Reading a nanobody interface with a DUF4259 protein

The target is a DUF4259 domain-containing protein from Sebaldella, possibly just one domain of it. The site spans helices, loops and strands, and is rich in aspartate and glutamate, with some hydrophobic side chains among them.

Target sequence: MGAWGVRALDSDEGLDVFDEFTDYCIENDEIKMGDLLEHFKETGFLPEKPEEIDFLYDHTVMVLAELLEEYHKNGKVIINYENDDDEDIEEEITNISFDKENVSFLIEQISDILKPKDEMHETYELWEDSDSFQEWKEHNLVLLKTLKEIKDNL

Starting nanobody sequence: QVQLQESGGGLVQAGGSLRLSCAASGRTSSLKTTGWFRQAPGKEREFVATVYLRSGYTVYADFVKGRFTLSRDNAKNMVYLQMNSLKPEDTAVYYCGASPRAIVLRYEEYVNYWGQGTQVTVSS

A model of the two together, with the target as the first chain:
Amino acid sequence: MGAWGVRALDSDEGLDVFDEFTDYCIENDEIKMGDLLEHFKETGFLPEKPEEIDFLYDHTVMVLAELLEEYHKNGKVIINYENDDDEDIEEEITNISFDKENVSFLIEQISDILKPKDEMHETYELWEDSDSFQEWKEHNLVLLKTLKEIKDNL
Amino acid sequence: QVQLQESGGGLVQAGGSLRLSCAASGRTSSLKTTGWFRQAPGKEREFVATVYLRSGYTVYADFVKGRFTLSRDNAKNMVYLQMNSLKPEDTAVYYCGASPRAIVLRYEEYVNYWGQGTQVTVSS
Repeated sequence: MGAWGVRALDSDEGLDVFDEFTDYCIENDEIKMGDLLEHFKETGFLPEKPEEIDFLYDHTVMVLAELLEEYHKNGKVIINYENDDDEDIEEEITNISFDKENVSFLIEQISDILKPKDEMHETYELWEDSDSFQEWKEHNLVLLKTLKEIKDNL
Repeated sequence: QVQLQESGGGLVQAGGSLRLSCAASGRTSSLKTTGWFRQAPGKEREFVATVYLRSGYTVYADFVKGRFTLSRDNAKNMVYLQMNSLKPEDTAVYYCGASPRAIVLRYEEYVNYWGQGTQVTVSS
């Protein structure tokens, strides 16, 4: 597991997801969570069938939750990329929209990721053997609480 | 600007193995995914496998069924496709493709750079 912290964004897999999120934001004037979820299915970051769930797909869900928490807290998400002239660009994304169904999907997936011995979600078992397991678990429980608050206010 | 060069193709008997290589040159630091497609005579080019260069995560077409293994060596700008238990139906030109996007190269339109292809022929 290529991770340097307990956030999904603190991992190689999470950065792959975030890189594609960044490119999506560059290409679209509005970020509708439903459309973004479909984009991730088309580009290999979310399964088309439930039996295809794996470690990368768990990271996609966790990254999206972490970004939604950042958006909820700060009113924006910060993306960074290099433009065609090799200049480093920092951009604020302030136009993300989502509905109860989008948030419920994330809640359901993260709840399943946190179940011990879930055959479909191996992420729990991989973290259970680490010294950071309790911190990782608490991080994701906080994410769940935040997502539920977001959903209740929609 | 990126150039891709495949190697390692050839003639092999059914049940045999080959290792294909894809060497990338040019602005290779921009690449985030590399993969393989194949094209049998009279057929469309079809997805074989993709590797995310940062994480090493791999995705395979269903027909691979554990027979092929994709790996990368970022220090050498190389991607390798180990093909085992080869069947006559694996006969095709194999193409390396790459993208600056962190996406599975499931479709030709996702590929930004193509190699010239290398012939794999599996005899019965």

Every structure here, and every gain, loss or tie, is computed rather than measured. Numbering is sequential along each chain and follows no antibody scheme. All edits are in the binder, and each mutant is made from and compared with the template, the best design so far.

Binder Tyr110, in CDR3, only grazes target Glu42 and Thr43. What does p.Tyr110Lys do to the strength of the complex? It is predicted to weaken it, so tyrosine stays. The lysine finds no lasting partner, which suggests that a positive charge needs the right placement even on an acidic target.

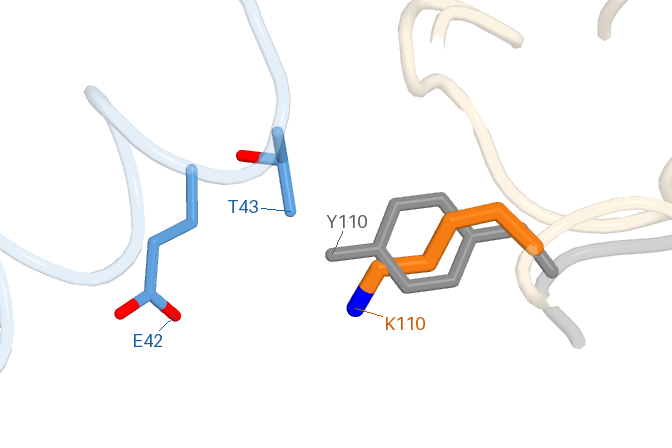
The p.Tyr110Lys edit, with the old side chain gray, the new one orange, and target Glu42 and Thr43 blue. Here and below, any dashes link polar atoms that lie close in one sampled model; some don't hold up in repeat predictions, and the text doesn't count them.

Binder Val104, in CDR3, rests against target Thr43 and Gly44 and shares a backbone hydrogen bond with Thr43. Might p.Val104Ala be expected to bind more poorly? No; predicted binding is similar, and the template stands. Alanine loses the packing but keeps the hydrogen bond, so valine's extra methyl groups seem dispensable.

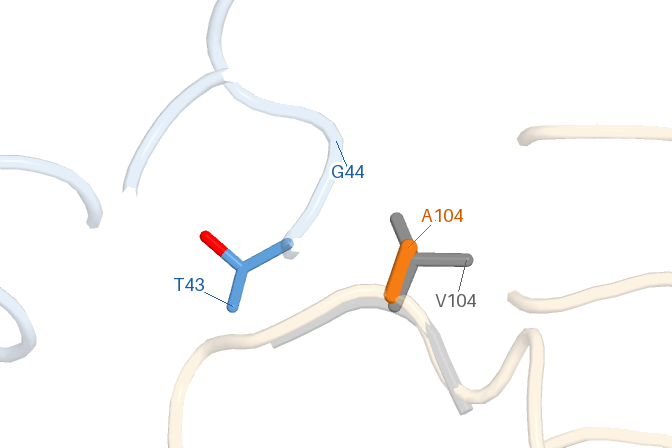
The p.Val104Ala edit beside target Thr43 and Gly44.

Binder Arg54, in CDR2, lies against target Asp12, Leu15 and Asp16, hydrogen-bonds to the Leu15 backbone, and forms salt bridges with Asp16 and Asp19. Binder Arg106, in CDR3, skims target Lys41 through Gly44. Would p.Arg54Lys with p.Arg106Pro hurt how the binder sticks? Yes, the pair is predicted to hurt badly and is dropped. No reliable bound arrangement emerges. Lysine may miss arginine's spread of hydrogen bonds, or proline may distort CDR3; the effects cannot be separated.

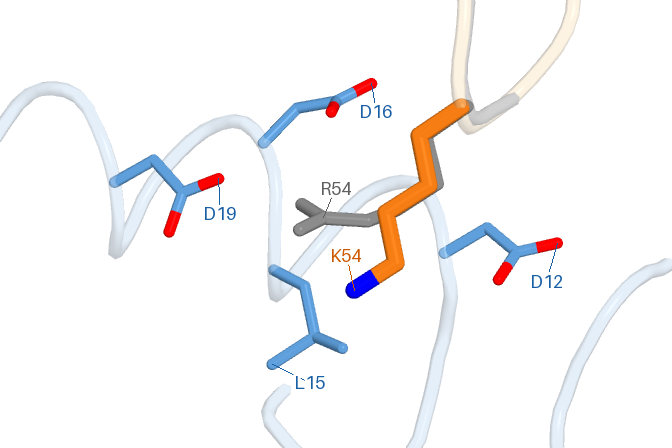
The p.Arg54Lys edit, overlaid on the earlier design's pose, with target Asp12, Leu15, Asp16 and Asp19.

Next to Arg54 and its salt bridges, binder Ser55 contacts target Asp12 and Glu13 and hydrogen-bonds to Asp16. How do p.Arg54Leu and p.Ser55Thr together alter recognition? Predicted recognition worsens sharply, and neither is kept. The binder cannot be placed with confidence. Leucine cannot form salt bridges and threonine may crowd the target helix, so either could be responsible.

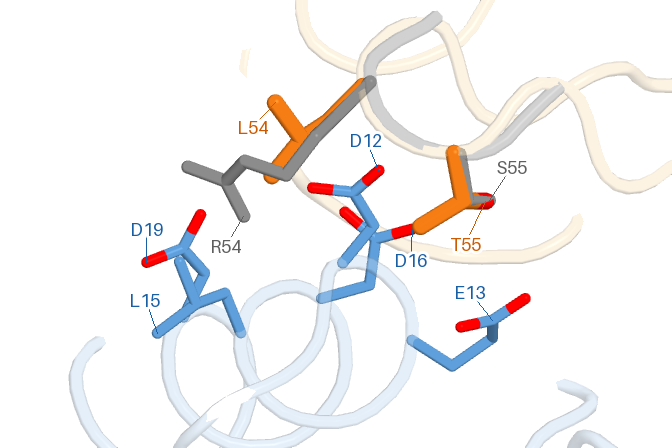
The p.Arg54Leu and p.Ser55Thr edits on the earlier design's pose, with target Asp12, Glu13, Leu15, Asp16 and Asp19.

In CDR3, binder Ile103 leans on target Glu20 and Thr43, and binder Val104 on Thr43 and Gly44. What do p.Ile103Lys and p.Val104Arg do to the complex? They are expected to weaken it greatly and are discarded. The new contacts are uncertain, but long, charged side chains may fit poorly where compact hydrophobic ones sat.

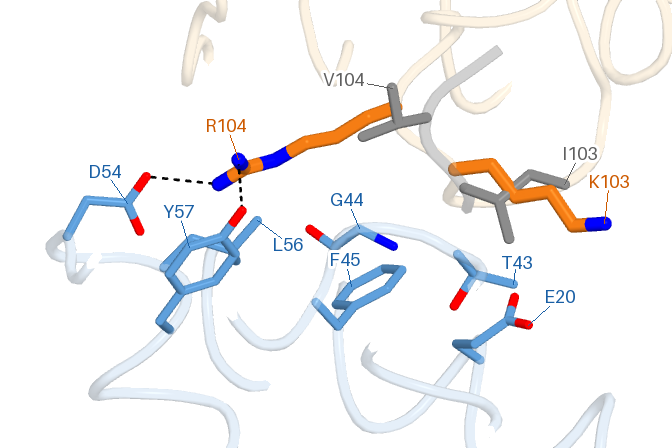
The p.Ile103Lys and p.Val104Arg edits among target residues including Glu20, Thr43, Gly44 and Phe45.

Might p.Arg54Phe alone, replacing the binder arginine that pairs with target Asp16 and Asp19, bind more poorly? Yes, far poorer binding is expected, and arginine stays. The mutant has no dependable pose. Phenylalanine is flat like arginine's tip, but its ring offers the aspartates neither charge nor hydrogen bonds, a likely cause.

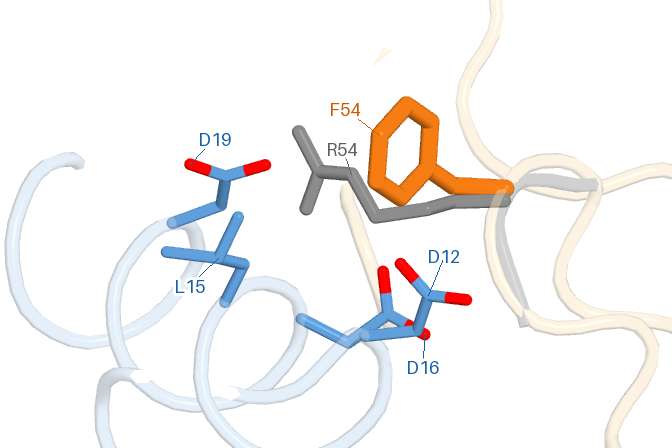
The p.Arg54Phe edit on the earlier design's pose, with target Asp12, Leu15, Asp16 and Asp19.

Would p.Arg54Tyr, which presents a hydroxyl-bearing ring to those same target aspartates, hurt binding? Yes, it is predicted to hurt severely, leaving the template unchanged. Again the bound geometry is unresolved. A neutral hydroxyl apparently cannot stand in for arginine's charged guanidinium group.

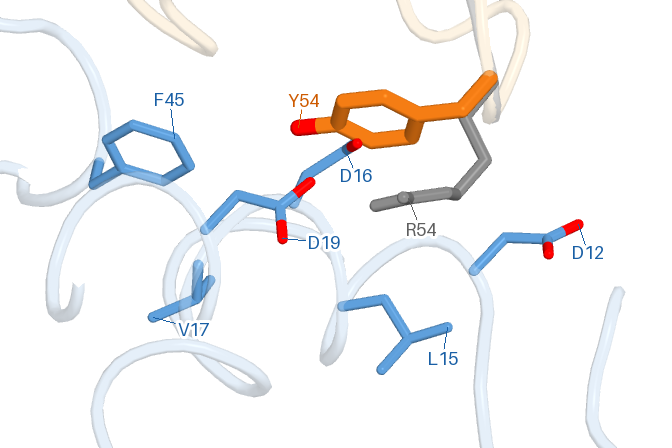
The p.Arg54Tyr edit on the earlier design's pose, with target Asp12, Leu15, Asp16, Val17, Asp19 and Phe45.

Binder Ser30, in CDR1, and Pro100, in CDR3, make no consistent contact with the target. How do p.Ser30Arg and p.Pro100Asn alter recognition? Predicted recognition improves, and this mutant becomes the template. Arg30 forms salt bridges with target Glu82 and Asp86, while Asn100 has no steady partner. The new charge pairs are a plausible reason, though neither edit is tested alone.

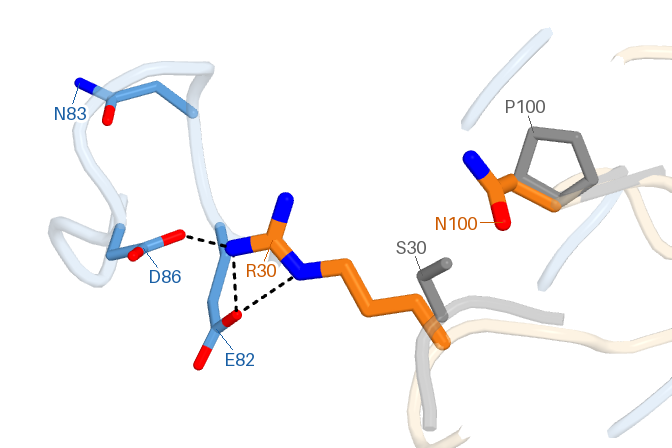
The p.Ser30Arg and p.Pro100Asn edits, with target Glu82, Asn83 and Asp86.

Binder Val104 sits against target Thr43 and Gly44, part of the stretch that binder Arg106 brushes. What do p.Val104Ala and p.Arg106Lys do to the strength of the complex? They are predicted to strengthen it, and both enter the template. In this model Ala104 only grazes Thr43 and Lys106 holds no stable contact, but binder Tyr110 now settles against Thr43. The loop may seat differently, although the contacts do not clearly explain the gain.

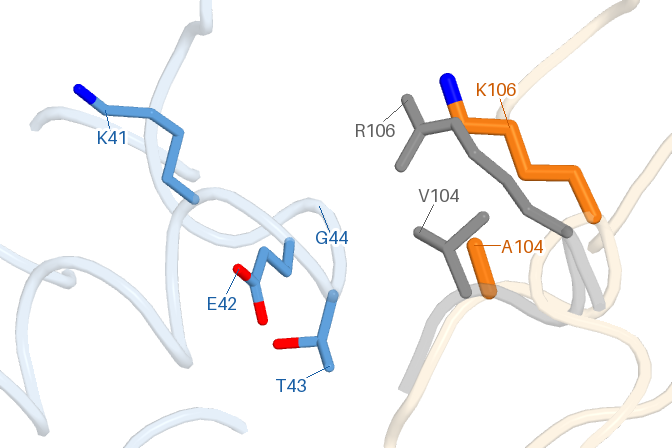
The p.Val104Ala and p.Arg106Lys edits beside target Lys41, Glu42, Thr43 and Gly44.

Binder Arg101, in CDR3, forms salt bridges with target Glu20, Asp23 and Glu27 and lies along Asp23. Might p.Arg101Thr bind more poorly? Yes, much poorer binding is expected, so it is dropped. Threonine just reaches Asp23, and is probably too short, as well as uncharged, for this acidic helix face.

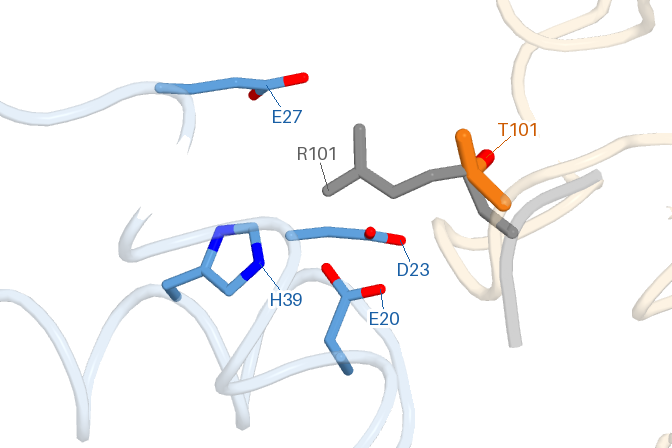
The p.Arg101Thr edit with target Glu20, Asp23, Glu27 and His39.

Would p.Arg54Glu, at the binder position bridging target Asp16 and Asp19, hurt how the binder sticks? Yes, a large loss is predicted, and the template keeps arginine. No trustworthy pose is found. Glutamate reverses the charge, presumably turning attraction into repulsion.

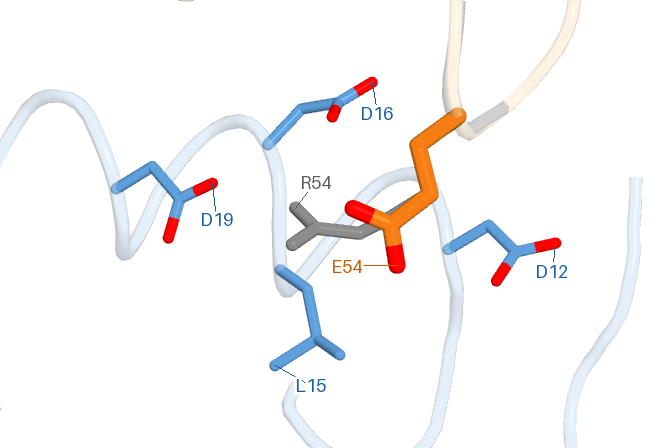
The p.Arg54Glu edit on the earlier design's pose, with target Asp12, Leu15, Asp16 and Asp19.

Binder Ser55 hydrogen-bonds to target Asp16, while binder Tyr107, in CDR3, covers target Glu42, Thr43 and Gly44 and hydrogen-bonds to the Gly44 backbone. How do p.Ser55Thr and p.Tyr107His alter recognition? It is computed to worsen greatly, and both are left behind. The binder's placement becomes uncertain. Threonine's added methyl may clash, or the shorter histidine may fail to reach Gly44; no mutant isolates either edit.

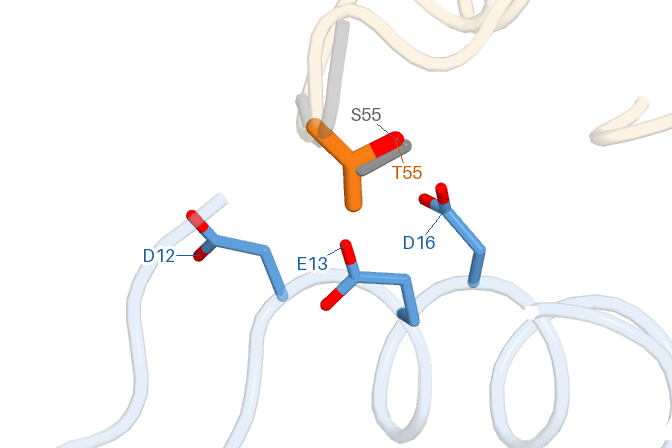
The p.Ser55Thr edit on the earlier design's pose, with target Asp12, Glu13 and Asp16.

Binder Arg27, in CDR1, forms a salt bridge with target Asp86. What does p.Arg27Ser do to the complex? It is predicted to weaken it, so Arg27 remains. Serine makes no lasting contact, suggesting that this charge helps even with binder Arg30 available to the same aspartate.

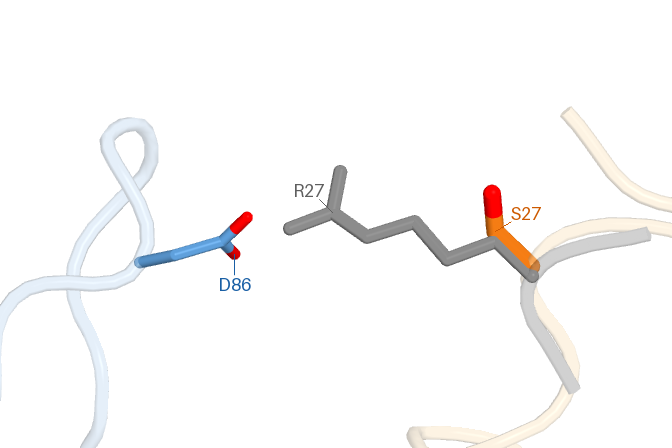
The p.Arg27Ser edit with target Asp86.

In the current template, binder Tyr52, in CDR2, rests on target Asp16. Might p.Tyr52Trp be expected to bind more poorly? No; it is predicted to bind better and becomes the template. Tryptophan contacts target Asp16, Phe45 and Leu56. Tyrosine reaches these too in the starting design, so the larger ring may simply cover the hydrophobic patch more consistently.

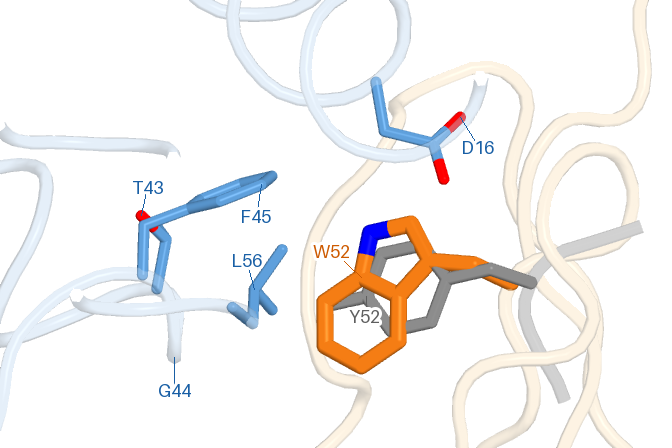
The p.Tyr52Trp edit with target Asp16, Thr43, Gly44, Phe45 and Leu56.

Binder Asn100, in CDR3, now lightly brushes target Asp23. How does p.Asn100Gly alter recognition? Predicted recognition is about the same, and the template keeps asparagine. Glycine makes no steady contact, so the asparagine side chain probably contributes little.

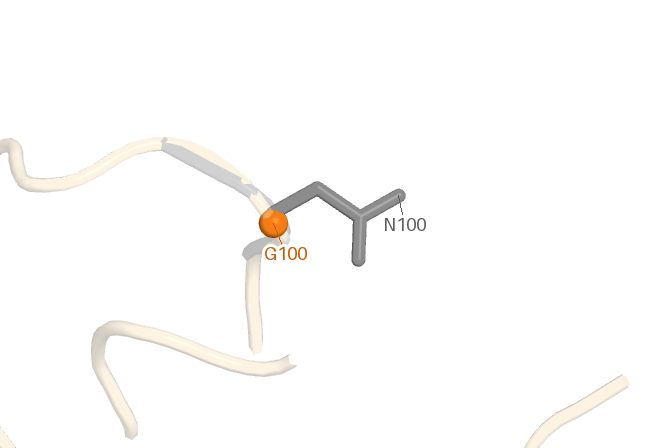
The p.Asn100Gly edit, with no target residue near enough to draw.

The best design overall carries p.Ser30Arg, p.Tyr52Trp, p.Pro100Asn, p.Val104Ala and p.Arg106Lys. It is predicted to bind far better than the starting nanobody, with a confidently modelled interface. In this model binder Lys106 forms a salt bridge with target Glu48, and binder Ala104 has its backbone hydrogen bond to target Thr43.

Final sequence: QVQLQESGGGLVQAGGSLRLSCAASGRTSRLKTTGWFRQAPGKEREFVATVWLRSGYTVYADFVKGRFTLSRDNAKNMVYLQMNSLKPEDTAVYYCGASNRAIALKYEEYVNYWGQGTQVTVSS

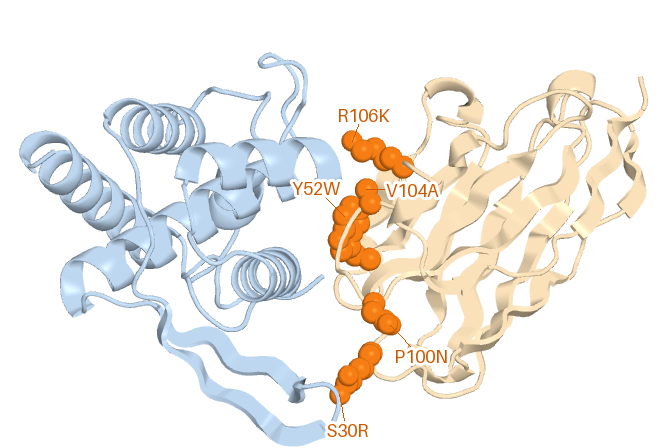
The whole final complex, with the target pale blue, the binder pale orange, and side chains that differ from the start as orange spheres.

Above all, the predictions favor binder arginines placed at the target's acidic clusters: Arg54 at Asp16 and Asp19, and Arg101 at Glu20, Asp23 and Glu27. They also favor keeping binder Arg27, although its salt bridge is not evident in the final model, and probably Arg30, facing target Glu82 and Asp86. Tryptophan is preferred at binder position 52, over target Phe45 and Leu56. Elsewhere in the binder, alanine suffices at 104, and position 100 accepts asparagine or glycine.

The predictions disfavor every tested replacement of binder Arg54, threonine at 101, and lysine in place of Tyr110. Positive charge alone is not enough, as lysine at 103 with arginine at 104 also suggests. Binder Ser55, Ile103 and Tyr107 are safest retained, and proline at 106 avoided, though that evidence comes only from paired edits.